# Designing a minibinder against a sigma-70 family factor

How does a small protein hold on to a helical surface where aromatic and aliphatic side chains sit right beside charged ones? Covering the greasy groups releases water, but any polar group buried along the way needs a new partner. That is the problem posed by our target, a sigma-70 family RNA polymerase sigma factor from Myxococcota.

Here is the target sequence: MSEARDEELFAAWHRGDAEAGRALFRRHYDGIARFFRNKVGDDWPELCQRTFLACVEAAPTFRGEGSFRSFLFGIAYRQLRRHFEARARDRIDFGSRSVHDLDPNASVLLAAHEQQQLLLAALRRIPFELQVVLELFYWEDMRAQDCAEILEIPIGTAKSRLRRAREQLEQALSELDGSSDVLHDTRTRLDDWALQLRAQLGR

And here is our starting minibinder, 78 residues long: GKAPMILGVALAGAEKEDPNLLKFVEFALDLFQKYDSLSKKERKETYDELEKEYKIFSKKFPYMKELLTLVMKILKNL

The two are predicted to dock like this:
């Protein structure tokens, strides 16, 4: 059962197998939790639940042409934007505003090491749209095509955002730590930290 | 349909939160699955017991309240 494909579990769930839904939730929960925990405060468990409930409401629109995982993260992204929009008085420019700007105390994701803590803080200080694409690509091991689908943007835009995001993350890290050598290769270091972070959350 | 899907979300959410909450949701699922095989009296008595526990768990885990309320609505509309 735990080795069944996502599409098989989803179909069984839709047909009435509540345990298949439980298995699918269990498989994807940690990724969805990571997605929220570095961007929202104490509300992240509720947003995780709302994402899976919204998956129930969106079920007729999933045709199996893309991966279930990308479908689920698309829902999570929309829930996250709604969360910030509901709290804002004015329209949010997610291309220029950071999570730190929107909610300076947003994050319950703890890192065991100082460099990981610095990375998490720096991620929250770059524009929201850049943070999201970095976390999807590096933490969730999404391809640029998957990021484009999730974010509903052209593939070229996703690739250019990834490049800009790496540059701005490196600048934010330098400003927070004052060291030019915190990350020698942002791509390699992000992959390493994502792997360590997934292991910690999976416990 | 939507009812089994919502129950699946509730099972997973309760599992992450508390073993006794999970037992409550498993009991609700059992009622849902066996409803037609129960007498009218058994249905009411089981629902009334679940409603008492729902009130306790909704207060103890306020962030679960919306989800548990959906579960109770499913059972009430059987």
């Amino acid at each position: 059962m735990s080795e069944a494909r996502d599409e098989e579990l989803f179909a069984a769930w839709h047909r009435g197998d509540a345990e298949a839904g439980r298995a699918l939730f269990r498989r994807h929960y940690d990724g969805i939790a990571r997605f929220f925990r570095n961007k929202v405060g104490d509300d992240w468990p509720e947003l995780c639940q709302r994402t899976f409930l919204a998956c129930v409401e969106a079920a007729p629109t999933f045709r199996g042409e893309g991966s279930f995982r990308s479908f689920l993260f698309g829902i999570a992204y929309r829930q996250l934007r709604r969360h910030f929009e509901a709290r804002a008085r004015d329209r949010i420019d997610f291309g220029s505003r950071s999570v730190h700007d929107l909610d300076p105390n947003a994050s319950v994701l703890l890192a065991a090491h100082e460099q990981q803590q610095l990375l998490l803080a720096a991620l929250r200080r770059i524009p929201f749209e850049l943070q999201v694409v970095l976390e999807l690509f590096y933490w969730e091991d999404m391809r640029a095509q998957d990021c484009a689908e999730i974010l509903e943007i052209p593939i070229g835009t996703a690739k250019s955002r990834l490049r800009r995001a790496r540059e701005q993350l490196e600048q934010a890290l330098s400003e927070l730590d004052g060291s030019s050598d915190v990350l020698h290769d942002t791509r390699t270091r992000l992959d390493d930290w994502a792997l360590q972070l997934r292991a910690q959350l999976g416990r | 349909g939507k009812a089994p899907m919502i129950l699946g979300v509730a099972l997973a959410g309760a599992e992450k939160e508390d073993p006794n909450l999970l037992k409550f949701v498993e009991f609700a699922l059992d009622l849902f699955q066996k409803y037609d095989s129960l007498s009218k009296k058994e249905r009411k008595e089981t629902y009334d017991e679940l409603e008492k526990e729902y009130k306790i768990f909704s207060k103890k885990f306020p962030y679960m309240k919306e989800l548990l309320t959906l579960v109770m609505k499913i059972l009430k509309n059987l």

Everything we say about structures and binding comes from computational prediction, with nothing measured. Each round mutates the parent sequence, meaning the best design so far, and is judged against it.

Round 1. Binding after L7G is predicted to be weaker. L7, in the binder's first helix, only grazes target A18. Glycine makes no lasting contact, and the binder settles into a different pose. So little contact is lost that the cause may lie in the helix itself, which glycine tends to destabilize. We keep the starting design.

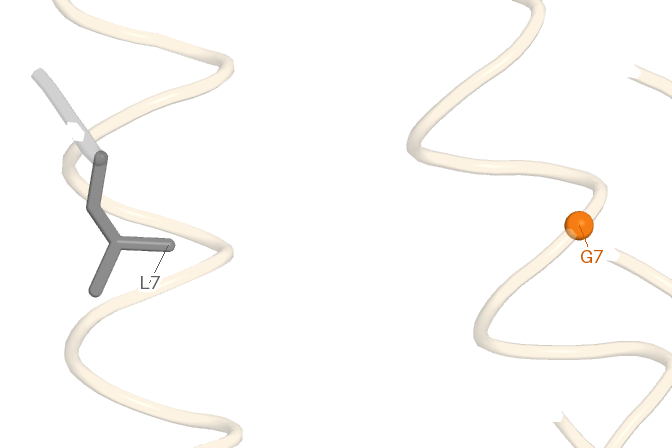
L7G, with the old binder laid onto the new pose, the old side chain gray and the new residue orange; target residues, blue in close-ups, are too distant to appear here. These views use one predicted model apiece and draw its polar contacts as dashes; the text counts only contacts that most of the models share.

Round 2. The M5V, L67Y variant shows far poorer predicted binding. In the parent sequence, M5 in helix 1 makes a backbone hydrogen bond to target W13 and nestles among W13, H14, V56 and A59. Binder L67, in helix 4, rests against target Q49 and L53. The variant cannot be placed reliably on the target. Either the shorter valine or the bulkier tyrosine could be responsible, and we keep neither.

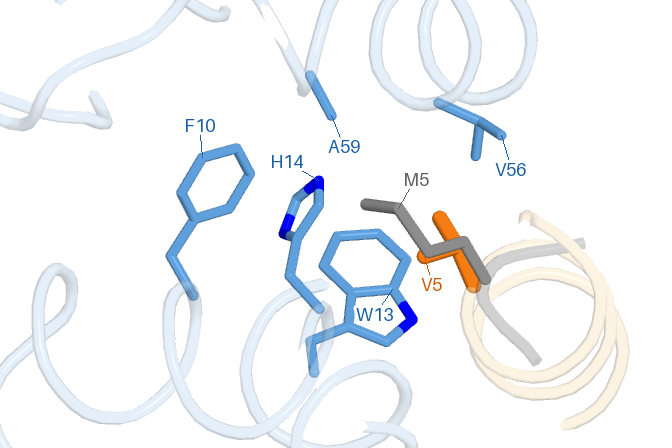
M5V, with target F10, W13, H14, V56 and A59.

Round 3. So here's the deal with the G8Q, L11V variant: it is predicted to bind far worse. Both positions are in helix 1, where G8 lightly brushes target W13, A18, G21 and R22, and L11 lies against A18 and R22. No convincing complex emerges after the mutations. Glutamine may not fit where glycine allows a close approach, or valine may lack leucine's reach. The parent sequence stays.

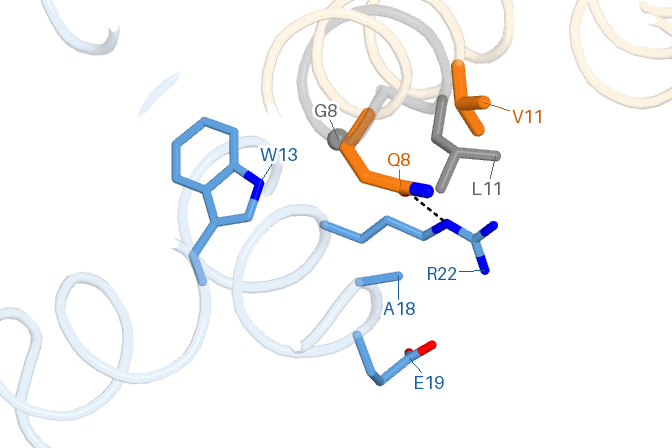
G8Q and L11V, with target W13, A18, E19 and R22.

Round 4. M5V with L7I probably impairs binding severely, according to the prediction. Both put beta-branched side chains, which helices tend to accommodate poorly, into helix 1. M5 had a broad footing around target W13, while L7 hardly reached target A18, so we might suspect the valine. But there is no dependable pose to inspect, and we discard both mutations.

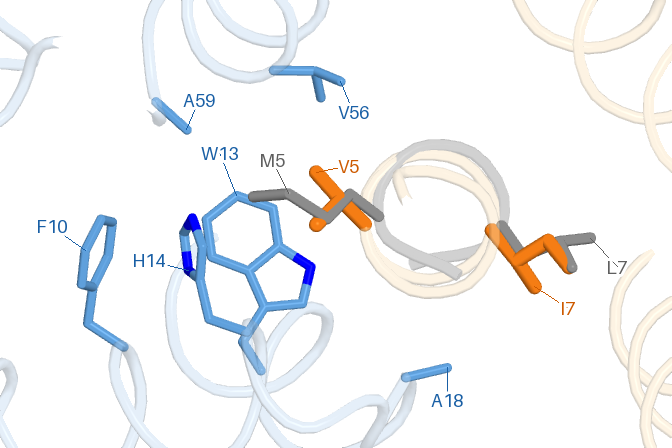
M5V and L7I, with target F10, W13, H14, A18, V56 and A59.

Round 5. Carrying G1L and Y63S, the binder forms a stronger predicted interaction than the parent sequence does. At the binder's N terminus, a faint contact with target H14 disappears. In helix 4, Y63 only skimmed target Q49, whereas serine sits against P45 and E46. Binder E15, M64 and E66 gain packing against target R26, Q49 and L53, respectively. In exchange, binder K2 loses its salt bridge to target E57, and binder V9 leaves target W13 and L53. Perhaps the small serine lets helix 4 settle closer, though we cannot separate the two mutations. Both go forward.

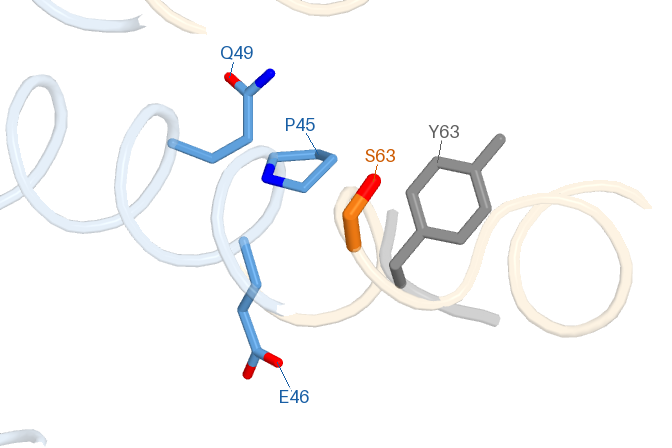
Y63S, with target P45, E46 and Q49.

Round 6. Variant P4S, L70M behaves as a compromised binder in the prediction. At the start of helix 1, serine keeps proline's contact with target G16 and adds a hydrogen bond to its backbone. In helix 4, methionine meets target L53, as leucine did. However, binder S63 loses target P45, and binder E66 loses L53. The extra hydrogen bond may not repay the lost packing or the loss of proline's rigidity. We keep neither mutation.

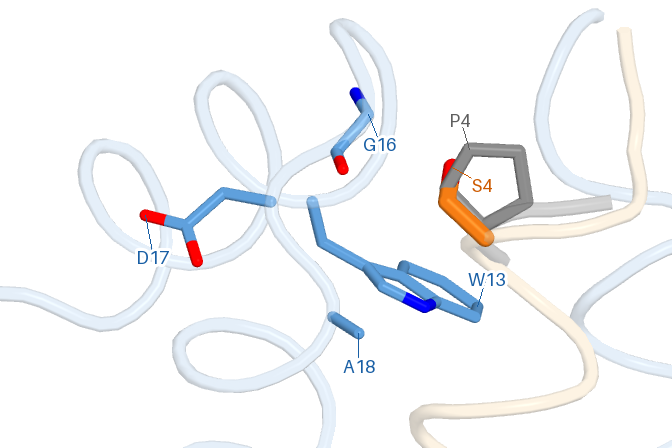
P4S, with target W13, G16, D17 and A18.

Round 7. Binding after P4L and L11Y is predicted to be much weaker. In helix 1 of the parent sequence, P4 touches target G16, and L11 touches target A18 and R22. Both replacements are larger and could crowd this face of the helix, but without a trustworthy pose that remains a guess. The parent sequence stands.

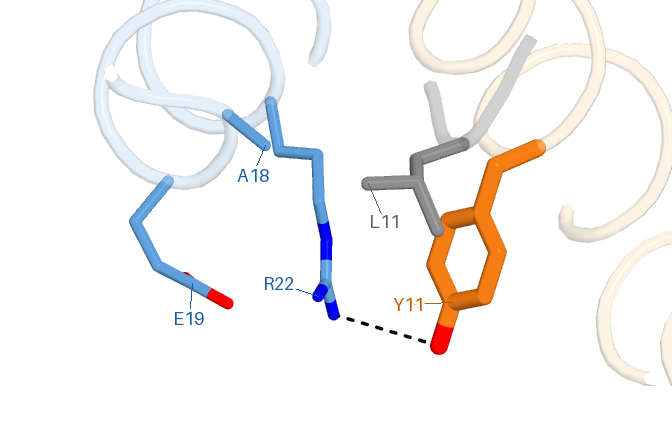
L11Y, with target A18, E19 and R22.

Round 8. The F27K, R43Q variant shows better predicted binding. These positions, in binder helices 2 and 3, make no persistent target contact before or after. The gains appear in helix 1, where I6 now meets target V56, and A12 meets target R22 and F25. The effect is presumably indirect, and the contacts do not tell us how it arises. Both mutations join the parent sequence.

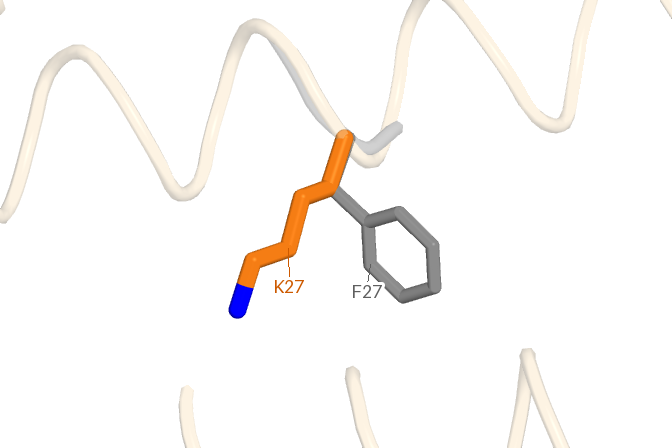
F27K, with no target residue near enough to be drawn.

Round 9. So here's the deal with the L67T variant: it is predicted to bind better. In helix 4, leucine leaned on target Q49 and L53. Threonine keeps the L53 contact and hydrogen-bonds to Q49, while binder V9 regains its contact with L53. With one methyl and one hydroxyl, threonine seems well matched to a spot where a greasy side chain adjoins an amide. This mutation comes alone, so it earns the credit, and we carry it forward.

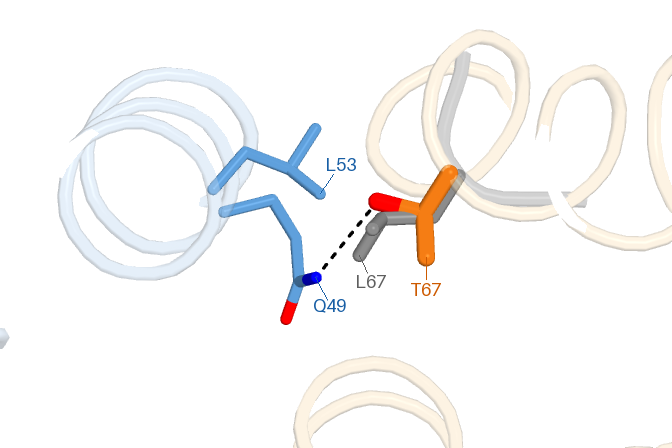
L67T, with target Q49 and L53.

Round 10. A12G with E15K is expected to impair binding severely. In helix 1, A12 rested on target F25, whereas glycine only brushes F25 and R22. Binder E15 formed salt bridges with target R22 and R26, and lysine finds no stable partner. Binder I6 also loses target V56, although binder M5 and V9 pick up target A59 and W13, respectively. A positive charge facing two arginines is a plausible culprit, but glycine may also loosen the helix. We drop both.

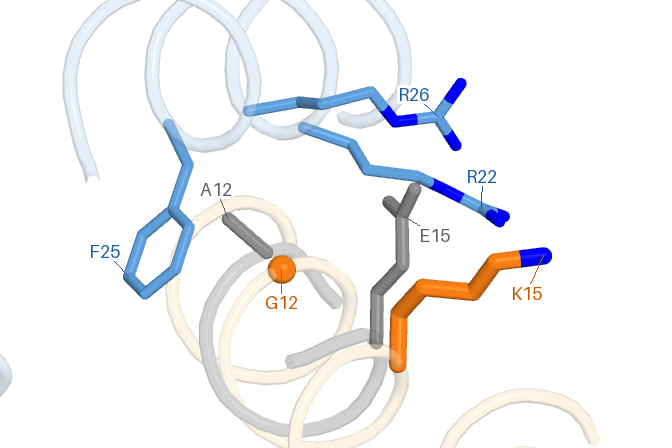
A12G and E15K, with target R22, F25 and R26.

Round 11. Carrying M5F and E15W, the binder forms a far weaker predicted interaction than the parent sequence does. No reliable complex is found, so we reason from the old contacts. A rigid phenyl ring may not fit where methionine bends among target W13, H14 and V56, and tryptophan cannot replace glutamate's salt bridges to target R22 and R26. Neither is retained.

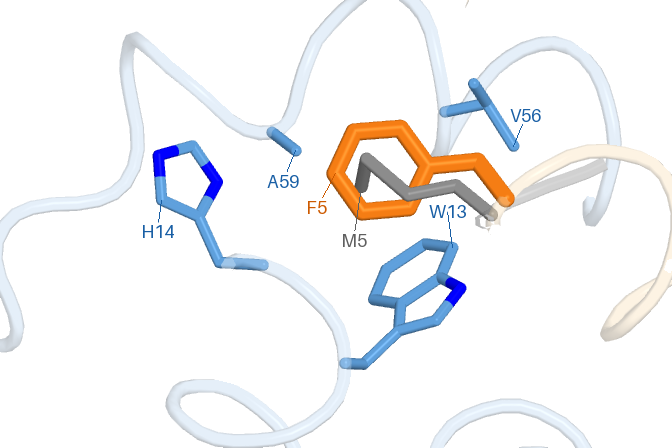
M5F, with target W13, H14, V56 and A59.

Round 12. Variant M5Q, L38M is predicted to behave much like the parent sequence. Glutamine preserves the backbone hydrogen bond to target W13 and the packing against W13 and V56. It gives up packing against target H14 but adds hydrogen bonds to the backbones of W13 and H14, apparently an even trade. Binder position 38, in a loop, has no regular target contact either way. We leave the parent sequence unchanged.

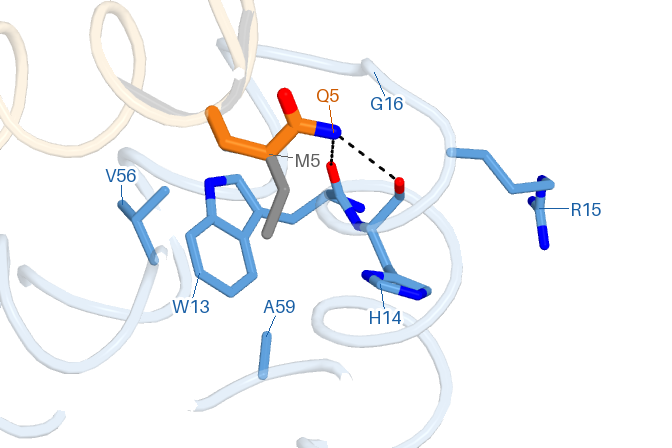
M5Q, with target W13, H14, R15, G16, V56 and A59.

Round 13. Binding after M5Q and E26D is predicted to be about the same. Glutamine repeats the contacts we just saw. In helix 2, E26 had a salt bridge to target R22, and the shorter aspartate loses it and sits near the like charge of target E19. That sounds costly, yet it is tolerated here, perhaps because binder E15 still pairs with R22. Again the parent sequence stays.

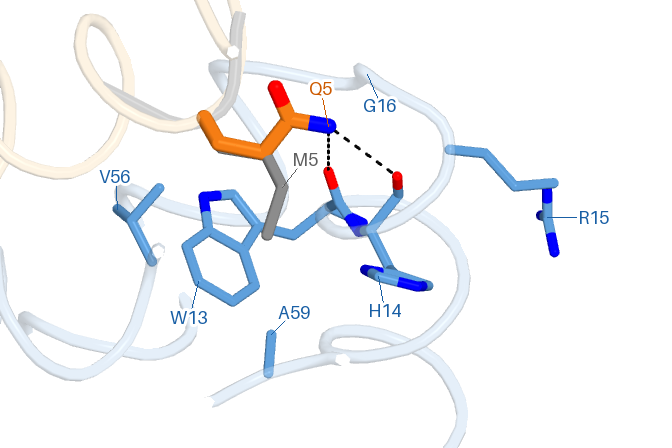
M5Q, with target W13 through G16, V56 and A59.

Round 14. The L29I, M64Y variant shows poorer predicted binding. In helix 2, isoleucine loses the contact that leucine made with target A18. In helix 4, tyrosine lies against target Q49, as methionine did. Elsewhere, binder A12 loses target F25, and binder T67 loses target L53. The altered shapes may disturb how the helices sit, but we cannot assign the blame to one mutation. Both are set aside.

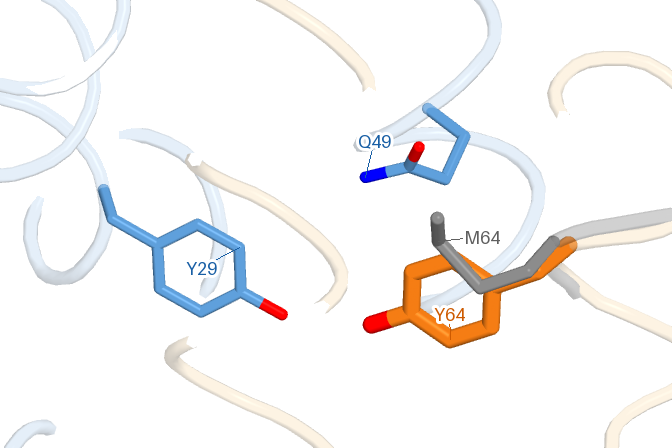
M64Y, with target Y29 and Q49.

Round 15. So here's the deal with the M5V, E26D variant: it is predicted to bind far worse. Valine keeps the backbone hydrogen bond to target W13 and touches W13 and V56, but loses H14. Aspartate again gives up the salt bridge to target R22 and lies near E19, and binder A12 loses target F25. Round 13 also carried E26D, so the difference points to valine. It probably lacks the reach to engage H14, as methionine and glutamine each do in their own way. We keep the parent sequence.

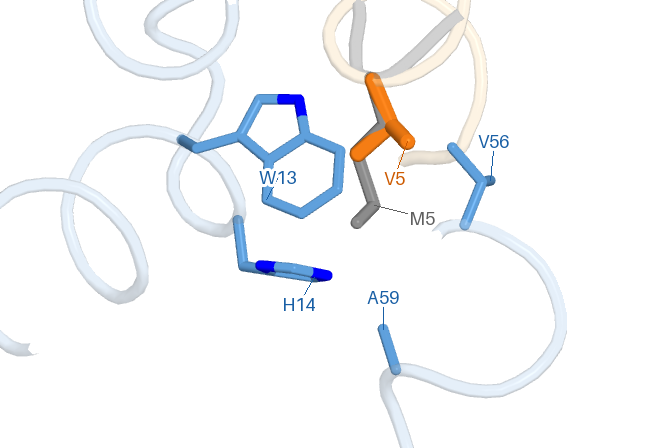
M5V, with target W13, H14, V56 and A59.

The best design overall is the one from round 9. It carries G1L, F27K, R43Q, Y63S and L67T, has a confidently modelled interface, and is predicted to bind far better than the start.

Here is its sequence: LKAPMILGVALAGAEKEDPNLLKFVEKALDLFQKYDSLSKKEQKETYDELEKEYKIFSKKFPSMKETLTLVMKILKNL

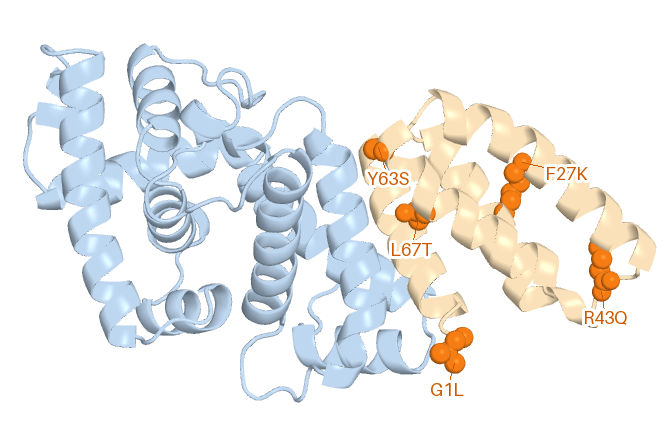
The whole final complex, with the target pale blue, the binder pale orange and the side chains that differ from the start as orange spheres.

So what does this target want? Along binder helix 1, the predictions favor a long, flexible side chain at position 5, methionine or glutamine, against target W13, H14 and V56. Binder I6, V9 and A12 cover the hydrophobic patch of target F25, F52, L53 and V56. Binder P4, G8 and L11 look worth keeping, although each was changed only alongside another mutation. Complementary charges border this core, with binder E15 facing target R22 and R26, and binder K16 facing target D30.

From helix 2, L29 covers target A18, while the E26 salt bridge seems dispensable. On helix 4, the favored design has small polar residues, serine at 63 beside target P45 and E46 and threonine at 67 beside target Q49, while L70 rests on target L53. The predictions argue against valine at binder position 5 and, less directly, against new glycines or bulky side chains on the contact face of helix 1, or a positive charge opposite the target's arginines.